# Antibody Fv variants against a DUF2442 domain-containing protein

The target is a DUF2442 domain-containing protein from Alphaproteobacteria.

Target sequence: MARHSIARATPRSDFTVAIEWSDGSTSVIDFRPDIAKGEALSHLREPAVFLHRLFVQSEGQSLAWETPSGLIDFHVDELWQRAHSKFAAE

Starting Fv, with the heavy and light chains each numbered sequentially: VH: QVQLQESGPGLVKPSQTLSLTCSFSGFSLSDEVNEYGWIRQPSGKGLEWLAHILGEDVPVYNPSLKSRLTISKDTSKNQVSLKITSVTAADTAVYFCAHAEINYRETRYWGQGTLVTVSS VL: DIQMTQSTSSLSASVGDRVTITCRASQSVSKSLNWYQQKPGKAVKLLIYYSSNLASGVPSRFSGSGSGTDYTLTISSLQQEDFATYFCQQYLSLPETFGQGTKLEIK

A model of the two together, with the target as the first chain:
């Protein structure tokens, strides 16, 4: 299996992130389930945090937010799998 | 490389609206990933953050000034504007625009600043 | 609002000196802190982001450290071009706020 990296990530006000992968393909990841639960990710429910604190780190190996509770990150492999999961679509 | 140029009126009378424009160029990504902001510095005093705006999304303002501020973006002109209504002498400052690409924490760019004086 | 305090307003040093500038936050900023260099008539320059990371194009003599409420900027061997005012900025919580600045004067 080929590994992928994040070339660009664009947060949206509906709490999705559009990801352009290193191969030029694109995906949209829905973070609403992630931000709905618990206190750990609660700051991401604030649009100012979700939209303005997002960045790509480790040369495309993770997507991260700087929050009052610390850094929240998601590894590229997890995001790739969510975008391409057979269970999610068909 | 990113380049920023502030443009402003120089002199504004009290109670009027102050309008500032920042022109930018040198993008490596689409406008959706560019964050733009305004910061000011009164003479001999500290920096005060005013507002920022990201791509297509809702602007964010300093709460102490929110009722008087409007930040807007014109992507066709590669410009960001700031308006401050009902100005007083307390609004006399050097105004800076700033830019960052949201995916990259290691680069942030500021303009050289433009002086605005509020005086009768 | 998170208040940022730089207790030293000006500092004199000679070329070659090691200089340390401090910044204290009124509450933890969790390393969401930048350092800037400002010279009269010039664009403000980012030196350090996220407390300790060197910004693009900044000489390695600059370094940052700290966590929680206490942060420092260090210049390991002061150069003539380092005469400037230095500001910290927290960006953890809105409004983003800045320290009052420390003016570094070269003897």
């Amino acid at each position: 299996m080929a590994r992928h990296s994040i070339a660009r990530a664009t947060p949206r006000s509906d709490f999705t992130v559009a990801i352009e992968w290193s191969d030029g393909s694109t995906s949209v990841i829905d973070f609403r389930p992630d931000i709905a639960k618990g206190e750990a990710l609660s700051h991401l429910r604030e649009p100012a945090v979700f939209l303005h604190r997002l960045f790509v780190q480790s040369e495309g190996q993770s997507l991260a937010w700087e929050t009052p509770s610390g850094l929240i990150d998601f590894h590229v492999d997890e995001l790739w799998q969510r975008a391409h999961s057979k269970f999610a679509a068909e | 490389q990113v380049q920023l140029q502030e443009s402003g009126p120089g002199l504004v009378k009290p109670s009027q609206t102050l309008s500032l424009t920042c022109s930018f160029s040198g993008f490596s990504l689409s406008d959706e990933v560019n964050e733009y902001g305004w910061i000011r510095q009164p003479s001999g005093k500290g920096l005060e953050w005013l507002a920022h705006i990201l791509g297509e999304d809702v602007p964010v303002y300093n709460p102490s000034l929110k009722s008087r501020l409007t930040i807007s973006k014109d992507t066709s002109k590669n410009q960001v504007s700031l308006k401050i209504t009902s100005v007083t002498a307390a609004d006399t400052a050097v105004y800076f625009c700033a830019h960052a690409e949201i995916n990259y924490r290691e680069t942030r760019y500021w303009g050289q600043g433009t002086l605005v004086t509020v005086s009768s | 609002d998170i208040q940022m305090t730089q207790s030293t307003s000006s500092l004199s040093a000679s070329v070659g000196d090691r200089v340390t500038i401090t910044c204290r936050a009124s509450q933890s900023v969790s390393k969401s802190l930048n350092w800037y260099q400002q010279k009269p008539g010039k664009a403000v320059k980012l030196l350090i982001y996220y407390s300790s990371n060197l910004a693009s194009g900044v000489p390695s003599r600059f370094s940052g450290s700290g966590s929680g409420t206490d942060y420092t900027l260090t210049i390991s061997s002061l150069q003539q071009e380092d005469f400037a005012t230095y500001f910290c900025q927290q960006y953890l919580s809105l409004p983003e706020t800045f320290g009052q600045g420390t003016k570094l004067e070269i003897k």

Every structure and binding outcome described here is a computational prediction, not a measurement.

## The CDR3 loops and heavy CDR1

Mutant 1 carries heavy N103->Q in CDR-H3. The starting design, which is the first incumbent, cannot be placed reliably on the target, so the asparagine has no known partners. It would seem that heavy N103->Q leaves predicted affinity lower. Glutamine keeps the amide and extends it by one methylene, but the mutant has no dependable pose either, and no contact accounts for the loss. The mutation is dropped.

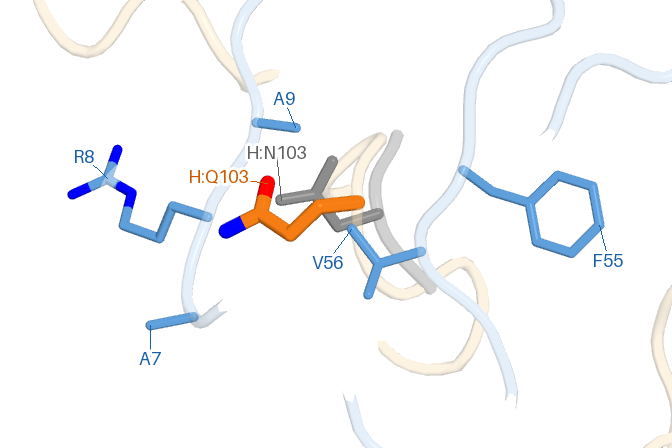
Heavy N103->Q near target A7, R8, A9, F55 and V56, with the old side chain in gray, the new one in orange and target residues in blue. These views use one predicted model apiece and draw its polar contacts as dashes; some don't hold up in repeat predictions, and the text doesn't count them.

Mutant 2 alters the binder by heavy R105->V, at another CDR-H3 position whose contacts are undefined. Its modelled grip on the target is thereby loosened. A long, positively charged side chain has become a short, branched, nonpolar one. Either reach or charge could matter, but the binding geometry is too uncertain to say which. Heavy R105 stays.

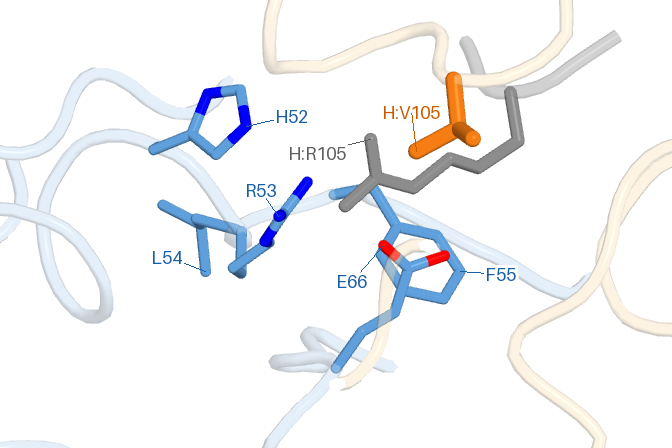
Heavy R105->V with target H52, R53, L54, F55 and E66.

Mutant 3 pairs heavy E32->N in CDR-H1 with light L92->T in CDR-L3. Neither old residue can be assigned a target partner. Introducing the pair decreases computed affinity. One mutation removes a negative charge and the other gives up hydrophobic surface, but with the complex still unresolved, neither can be blamed individually. Both are discarded.

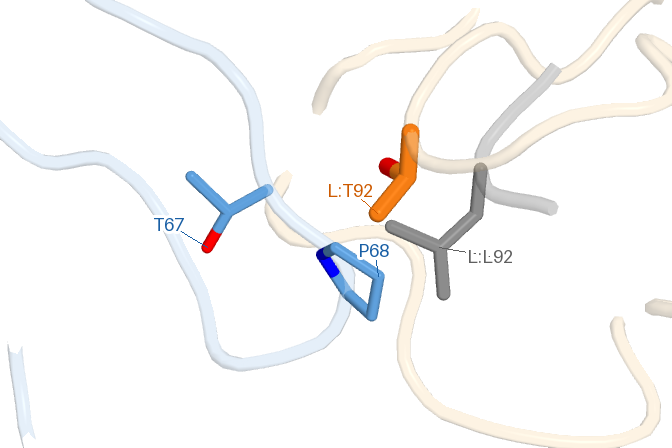
Light L92->T beside target T67 and P68.

Mutant 4 makes heavy I102->W in CDR-H3, where the isoleucine's position relative to the target is unknown. The mutation is likely a setback for predicted binding. No trustworthy contacts emerge for the tryptophan. Its indole may be too bulky for a place that accepts isoleucine, though this is a guess from chemistry alone. The incumbent stands.

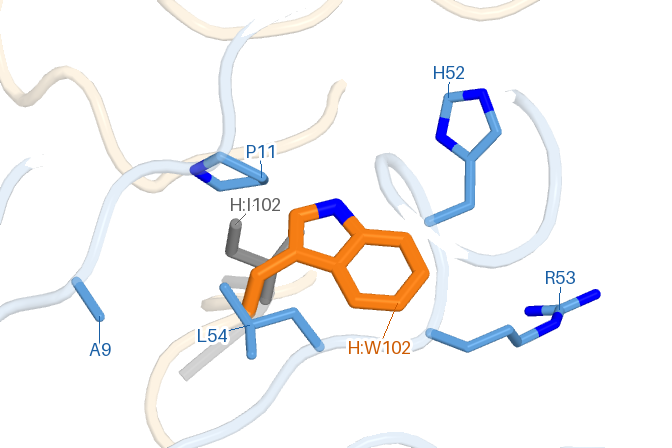
Heavy I102->W with target A9, P11, H52, R53 and L54.

Mutant 5 returns to the CDR-H3 asparagine, still without assigned contacts, and makes heavy N103->L. Predicted effect on binding the target: unfavorable. Leucine is close to asparagine in size, but its side chain cannot form hydrogen bonds. The pose remains uncertain, yet since glutamine also loses, the position may need a side chain that is both short and polar. Heavy N103 is kept.

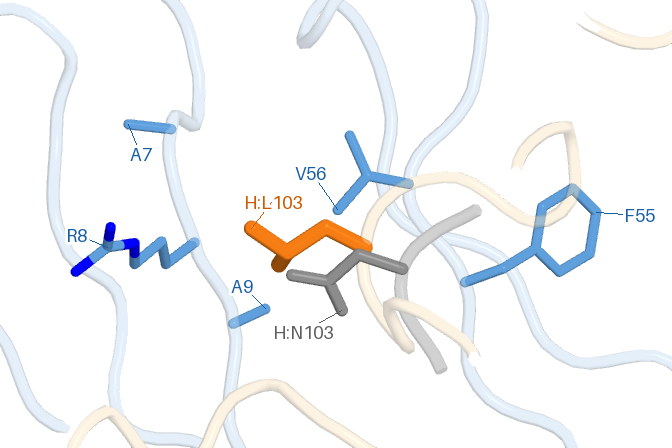
Heavy N103->L with target A7, R8, A9, F55 and V56.

Mutant 6 carries light Y91->F, which removes the hydroxyl from a CDR-L3 tyrosine with no established partner. It would seem that the mutation leaves predicted affinity about where it was. The Fv still lacks a settled position on the target, so this is only weak evidence that the ring can serve without the hydroxyl. The incumbent keeps its tyrosine.

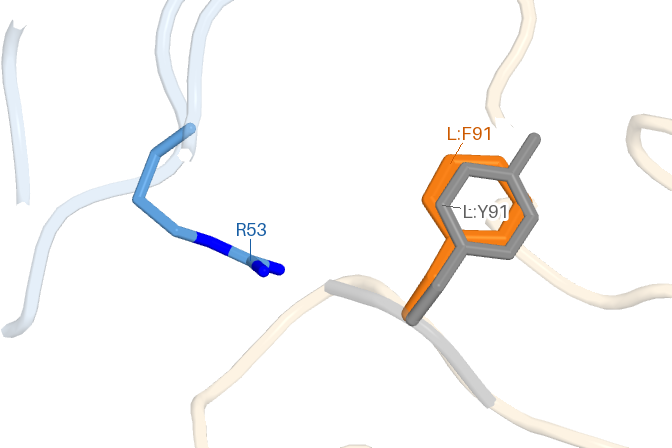
Light Y91->F near target R53, with the old binder laid onto the new pose.

Mutant 7 alters both CDR3 loops, through heavy R105->K, light Y91->L and light E96->G. None of the old residues has reliable contacts. The binder's predicted grip loosens. Lysine preserves a positive charge, while the light chain loses an aromatic ring and a carboxylate. No credible pose shows which change matters, and all three are dropped.

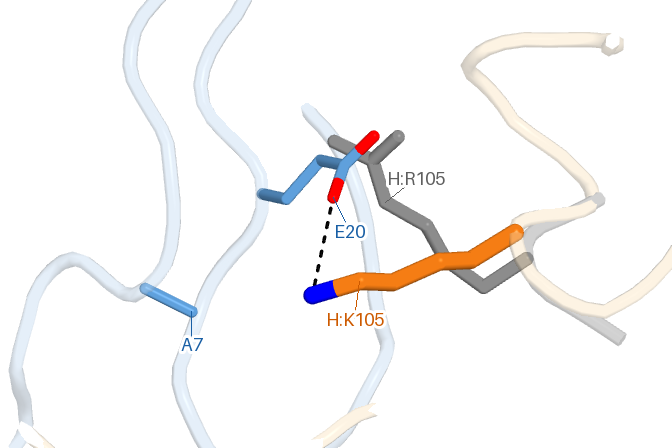
Heavy R105->K with target A7 and E20, the old binder superimposed on the new pose.

## Light CDR1

Mutant 8 makes light S30->G in CDR-L1, at a serine whose relation to the target is likewise undefined. Introducing glycine increases predicted affinity, and this mutant becomes the incumbent. The complex can now be modelled with confidence, although light G30 itself makes no lasting contact with the target. Direct contacts therefore do not explain the gain. Glycine permits backbone angles that serine disfavors, so it may let the loop present its other residues better.

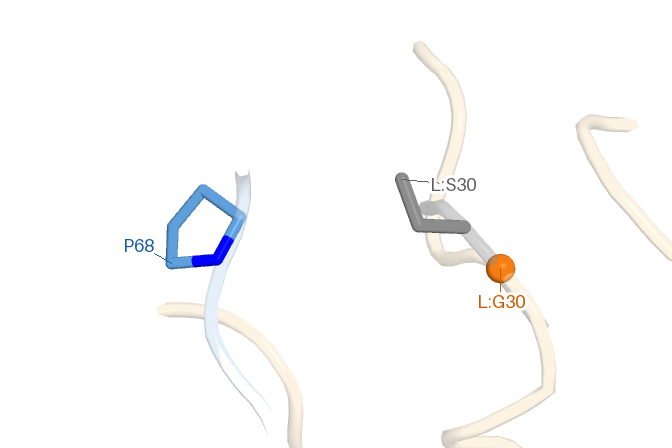
Light S30->G near target P68.

## Around target H52, R53 and E66

Mutant 9 combines heavy H52->D and heavy G55->A in CDR-H2 with light E96->D in CDR-L3. In the incumbent, heavy H52 lies against and hydrogen-bonds to target H52, which happens to share its number. Heavy G55 has no consistent partner, and light E96 forms a salt bridge with target R53. The combination is likely an improvement in predicted binding, and all three mutations are carried forward.

Heavy D52 keeps a hydrogen bond to target H52, heavy A55 grazes target P11 and L51, and light D96 holds the salt bridge with a shorter side chain. The backbones of light K31 and S32 gain hydrogen bonds to target E66, while heavy V60 leaves target A48. Short acidic side chains plausibly suit the target's adjacent histidine and arginine, but this mutant cannot divide the credit.

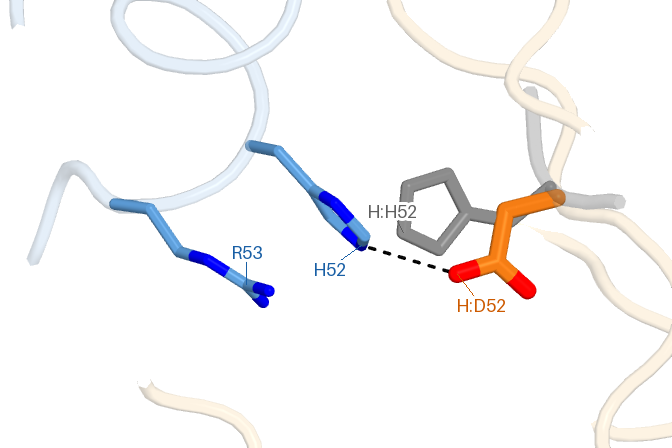
Heavy H52->D beside target H52 and R53.

Mutant 10 carries heavy D52->H alone, restoring histidine in place of the aspartate that hydrogen-bonds to target H52. Computed effect on binding: unfavorable. The histidine rests against target H52 without that bond. Light K31 and S32 lose their backbone bonds to target E66, while new contacts form between heavy E35 and target H52, heavy L54 and target A48, and light Y50 and target E66. This isolates a preference for aspartate, perhaps because a small carboxylate fits beside the target's imidazole better than a second ring does. Heavy D52 stays.

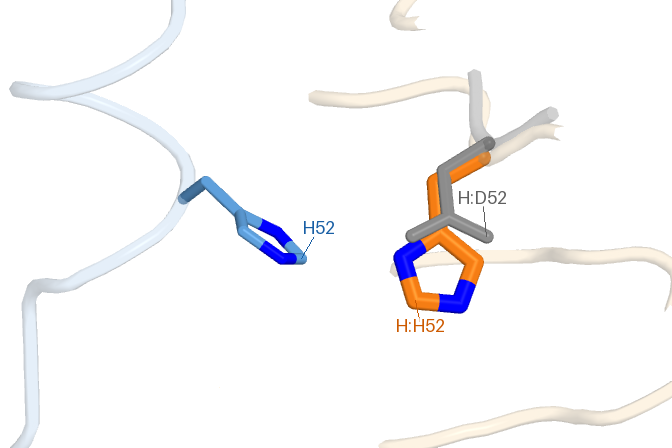
Heavy D52->H beside target H52.

Mutant 11 joins heavy E35->T in CDR-H1 to light L92->P in CDR-L3. Heavy E35 only brushes target L51 and H52, whereas light L92 lies across target E66, T67 and P68. It would seem that the pair leaves predicted affinity higher, and this mutant takes over as the incumbent.

Both new residues touch less: heavy T35 skims target H52, and light P92 meets only target P68. Elsewhere, heavy R105 gains a salt bridge to target E66, heavy I102 settles against target L54, and heavy V60 returns to target A48. Heavy D52 loses its hydrogen bond but stays against target H52, and the backbone bonds from light K31 and S32 to target E66 disappear. Proline may stiffen CDR-L3 and free room around target E66, while threonine removes a charge with no evident partner. Either could be responsible.

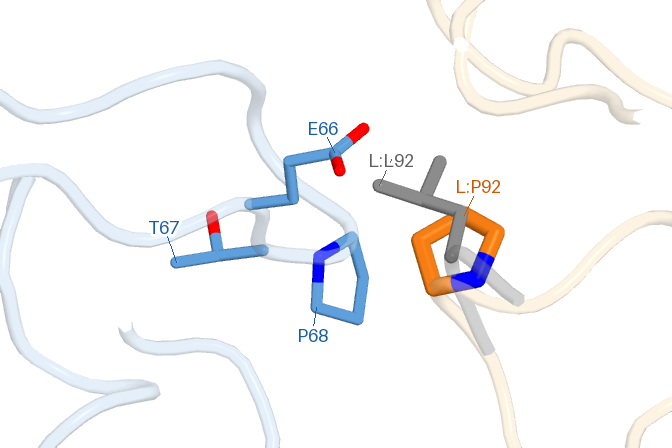
Light L92->P with target E66, T67 and P68.

Mutant 12 alters the binder by light Y91->S. In the incumbent, this tyrosine is pressed against target R53 and E66, and it hydrogen-bonds to the arginine through its backbone and to the glutamate through its side chain. The modelled grip is greatly loosened, and the mutation is rejected.

Serine retains only the backbone bond, and the Fv shifts on the target. Heavy W49, D52 and V60 pick up interactions with target H52, but heavy R105 loses its salt bridge, heavy I102 leaves target L54, and heavy E56 loses its bond to the backbone of target S13. The aromatic ring probably braces the whole arrangement. That would fit the neutral result for phenylalanine, although that comparison involves an earlier, poorly placed design.

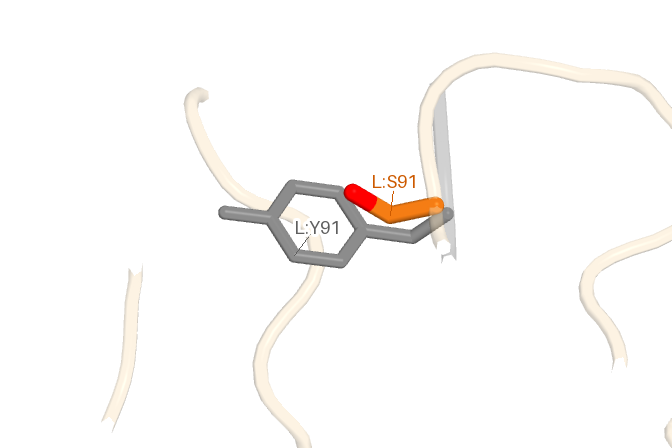
Light Y91->S, with the old binder laid onto the new pose and no target residue near enough to draw.

Mutant 13 combines heavy D52->H with light Y91->T. The aspartate sits against target H52, and the tyrosine spans target R53 and E66. Introducing the pair sharply decreases predicted affinity. The complex no longer has a reliable geometry, so no new contacts can be read. Threonine, like serine, offers a hydroxyl without a ring, and histidine at heavy 52 is already disfavored on its own. Both may contribute, and neither is kept.

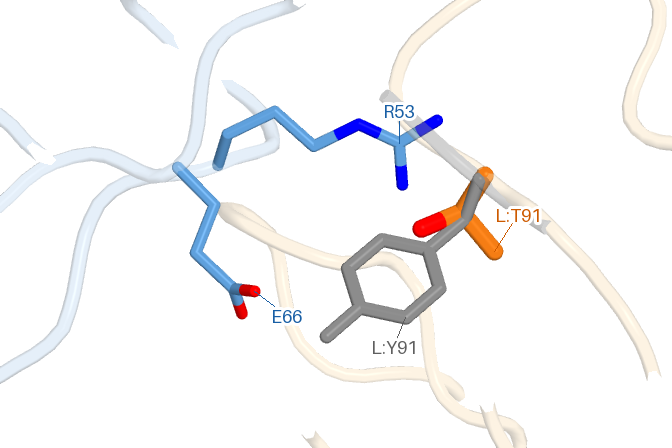
Light Y91->T with target R53 and E66, the mutant laid onto the earlier design's pose.

## The heavy-chain loops and light CDR3

Mutant 14 makes heavy L54->Y in CDR-H2 and light P92->S. The leucine contacts target L51 and H52, and the proline rests on target P68. The pair is likely a major setback for computed binding, so the incumbent stands.

Heavy Y54 keeps the leucine's partners and adds target A48, and light S92 still meets target P68. Heavy R105 packs against target E66, while light K31 and Y50 gain hydrogen bonds to the backbones of target P68 and T67, respectively. Heavy E56 loses its packing against target S13, and light S32 loses a hydrogen bond to target E66. These exchanges do not readily explain so large a drop. Crowding by tyrosine and a floppier loop without proline are both possible.

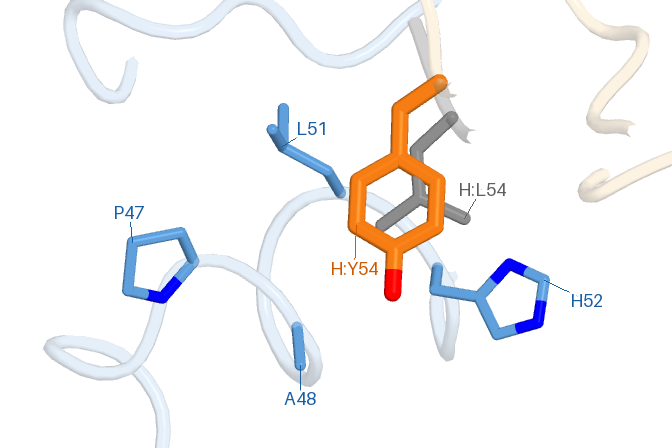
Heavy L54->Y with target P47, A48, L51 and H52.

Mutant 15 carries heavy T35->E, heavy A55->P and light P92->L. Heavy T35 has glancing contact with target H52, as heavy A55 does with target P11 and L51, and light P92 sits on target P68. Predicted effect on binding: strongly unfavorable. None of the three is kept.

Heavy E35 and D52 now hydrogen-bond to target H52, heavy P55 grazes the same residues as alanine, and light L92 again covers target E66 through P68. However, the heavy R105 salt bridge is lost, along with the packing of light Y91 on target R53 and of heavy E56 on target S13. Two of these mutations undo mutant 11 and presumably give back its gain. The size of the drop suggests that proline at heavy 55 adds a cost, perhaps by constraining CDR-H2.

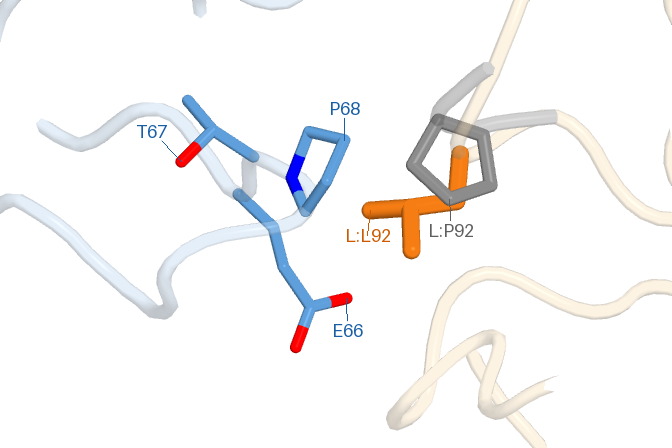
Light P92->L with target E66, T67 and P68.

Mutant 16 brings together heavy D31->W in CDR-H1, heavy N103->E and light Y91->E. Heavy D31 forms a salt bridge with target R8. Heavy N103 nestles against target A9 and V56, bonding to the backbone of the first through its side chain and to that of the second through its own backbone. Light Y91 engages target R53 and E66. It would seem that the trio leaves predicted affinity far lower.

The mutant has no dependable pose. Tryptophan cannot replace the salt bridge, glutamate lacks asparagine's hydrogen-bond donor, and an acid at light 91 could repel target E66. Any of these might cause the loss, and the incumbent is unchanged.

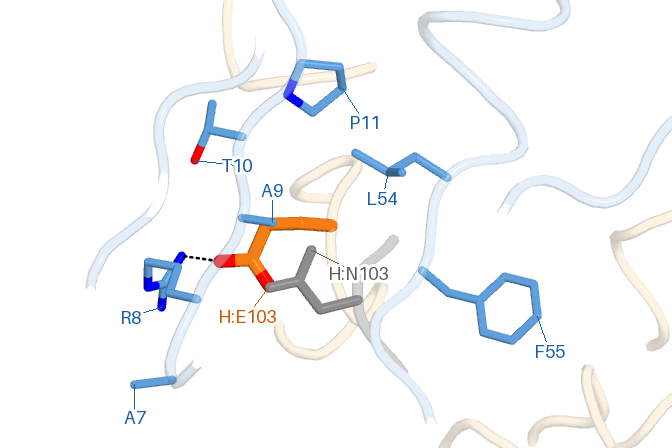
Heavy N103->E with target A7 through P11, L54 and F55.

## The whole interface

The best design is mutant 11, which has a confidently modelled interface and is predicted to bind far better than the start. It carries heavy E35->T, H52->D and G55->A, together with light S30->G, L92->P and E96->D.

Final sequence: VH: QVQLQESGPGLVKPSQTLSLTCSFSGFSLSDEVNTYGWIRQPSGKGLEWLADILAEDVPVYNPSLKSRLTISKDTSKNQVSLKITSVTAADTAVYFCAHAEINYRETRYWGQGTLVTVSS VL: DIQMTQSTSSLSASVGDRVTITCRASQSVGKSLNWYQQKPGKAVKLLIYYSSNLASGVPSRFSGSGSGTDYTLTISSLQQEDFATYFCQQYPSLPDTFGQGTKLEIK

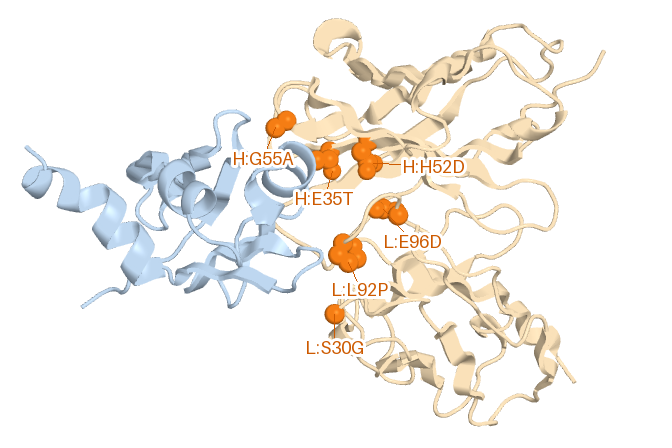
The whole final complex, with the target in pale blue, the binder in pale orange and side chains that differ from the start as orange spheres.

The predictions favor an aromatic residue at light 91, lying against target R53 and E66, with complementary charges nearby: light D96 for target R53 and heavy R105 for target E66. Light S32 and Y50 also engage that glutamate. On the heavy chain, they favor a small acid at 52 beside target H52, an isoleucine at 102 against target P11 and L54, and a short amide at 103 to meet the target backbone at A9 and V56.

Further modelled contacts, not tested individually, complete the site. Heavy D31 pairs with target R8, heavy V33 rests on target R8 and T10, and heavy E56 bonds to target S13. Aliphatic heavy L54, V58 and V60 cover the target's helical A48, L51 and H52. Glycine is favored at light 30 despite making no stable contact, while light P92 and heavy T35 are supported only as a pair.

The predictions argue against losing the ring at light 91, restoring histidine at heavy 52, or placing tryptophan at heavy 102, glutamine or leucine at heavy 103, or valine at heavy 105. Tyrosine at heavy 54 and proline at heavy 55 are suspect, though each appears only alongside other mutations. Overall, they favor preserving the fit around target H52, R53 and E66 over adding contacts with larger side chains.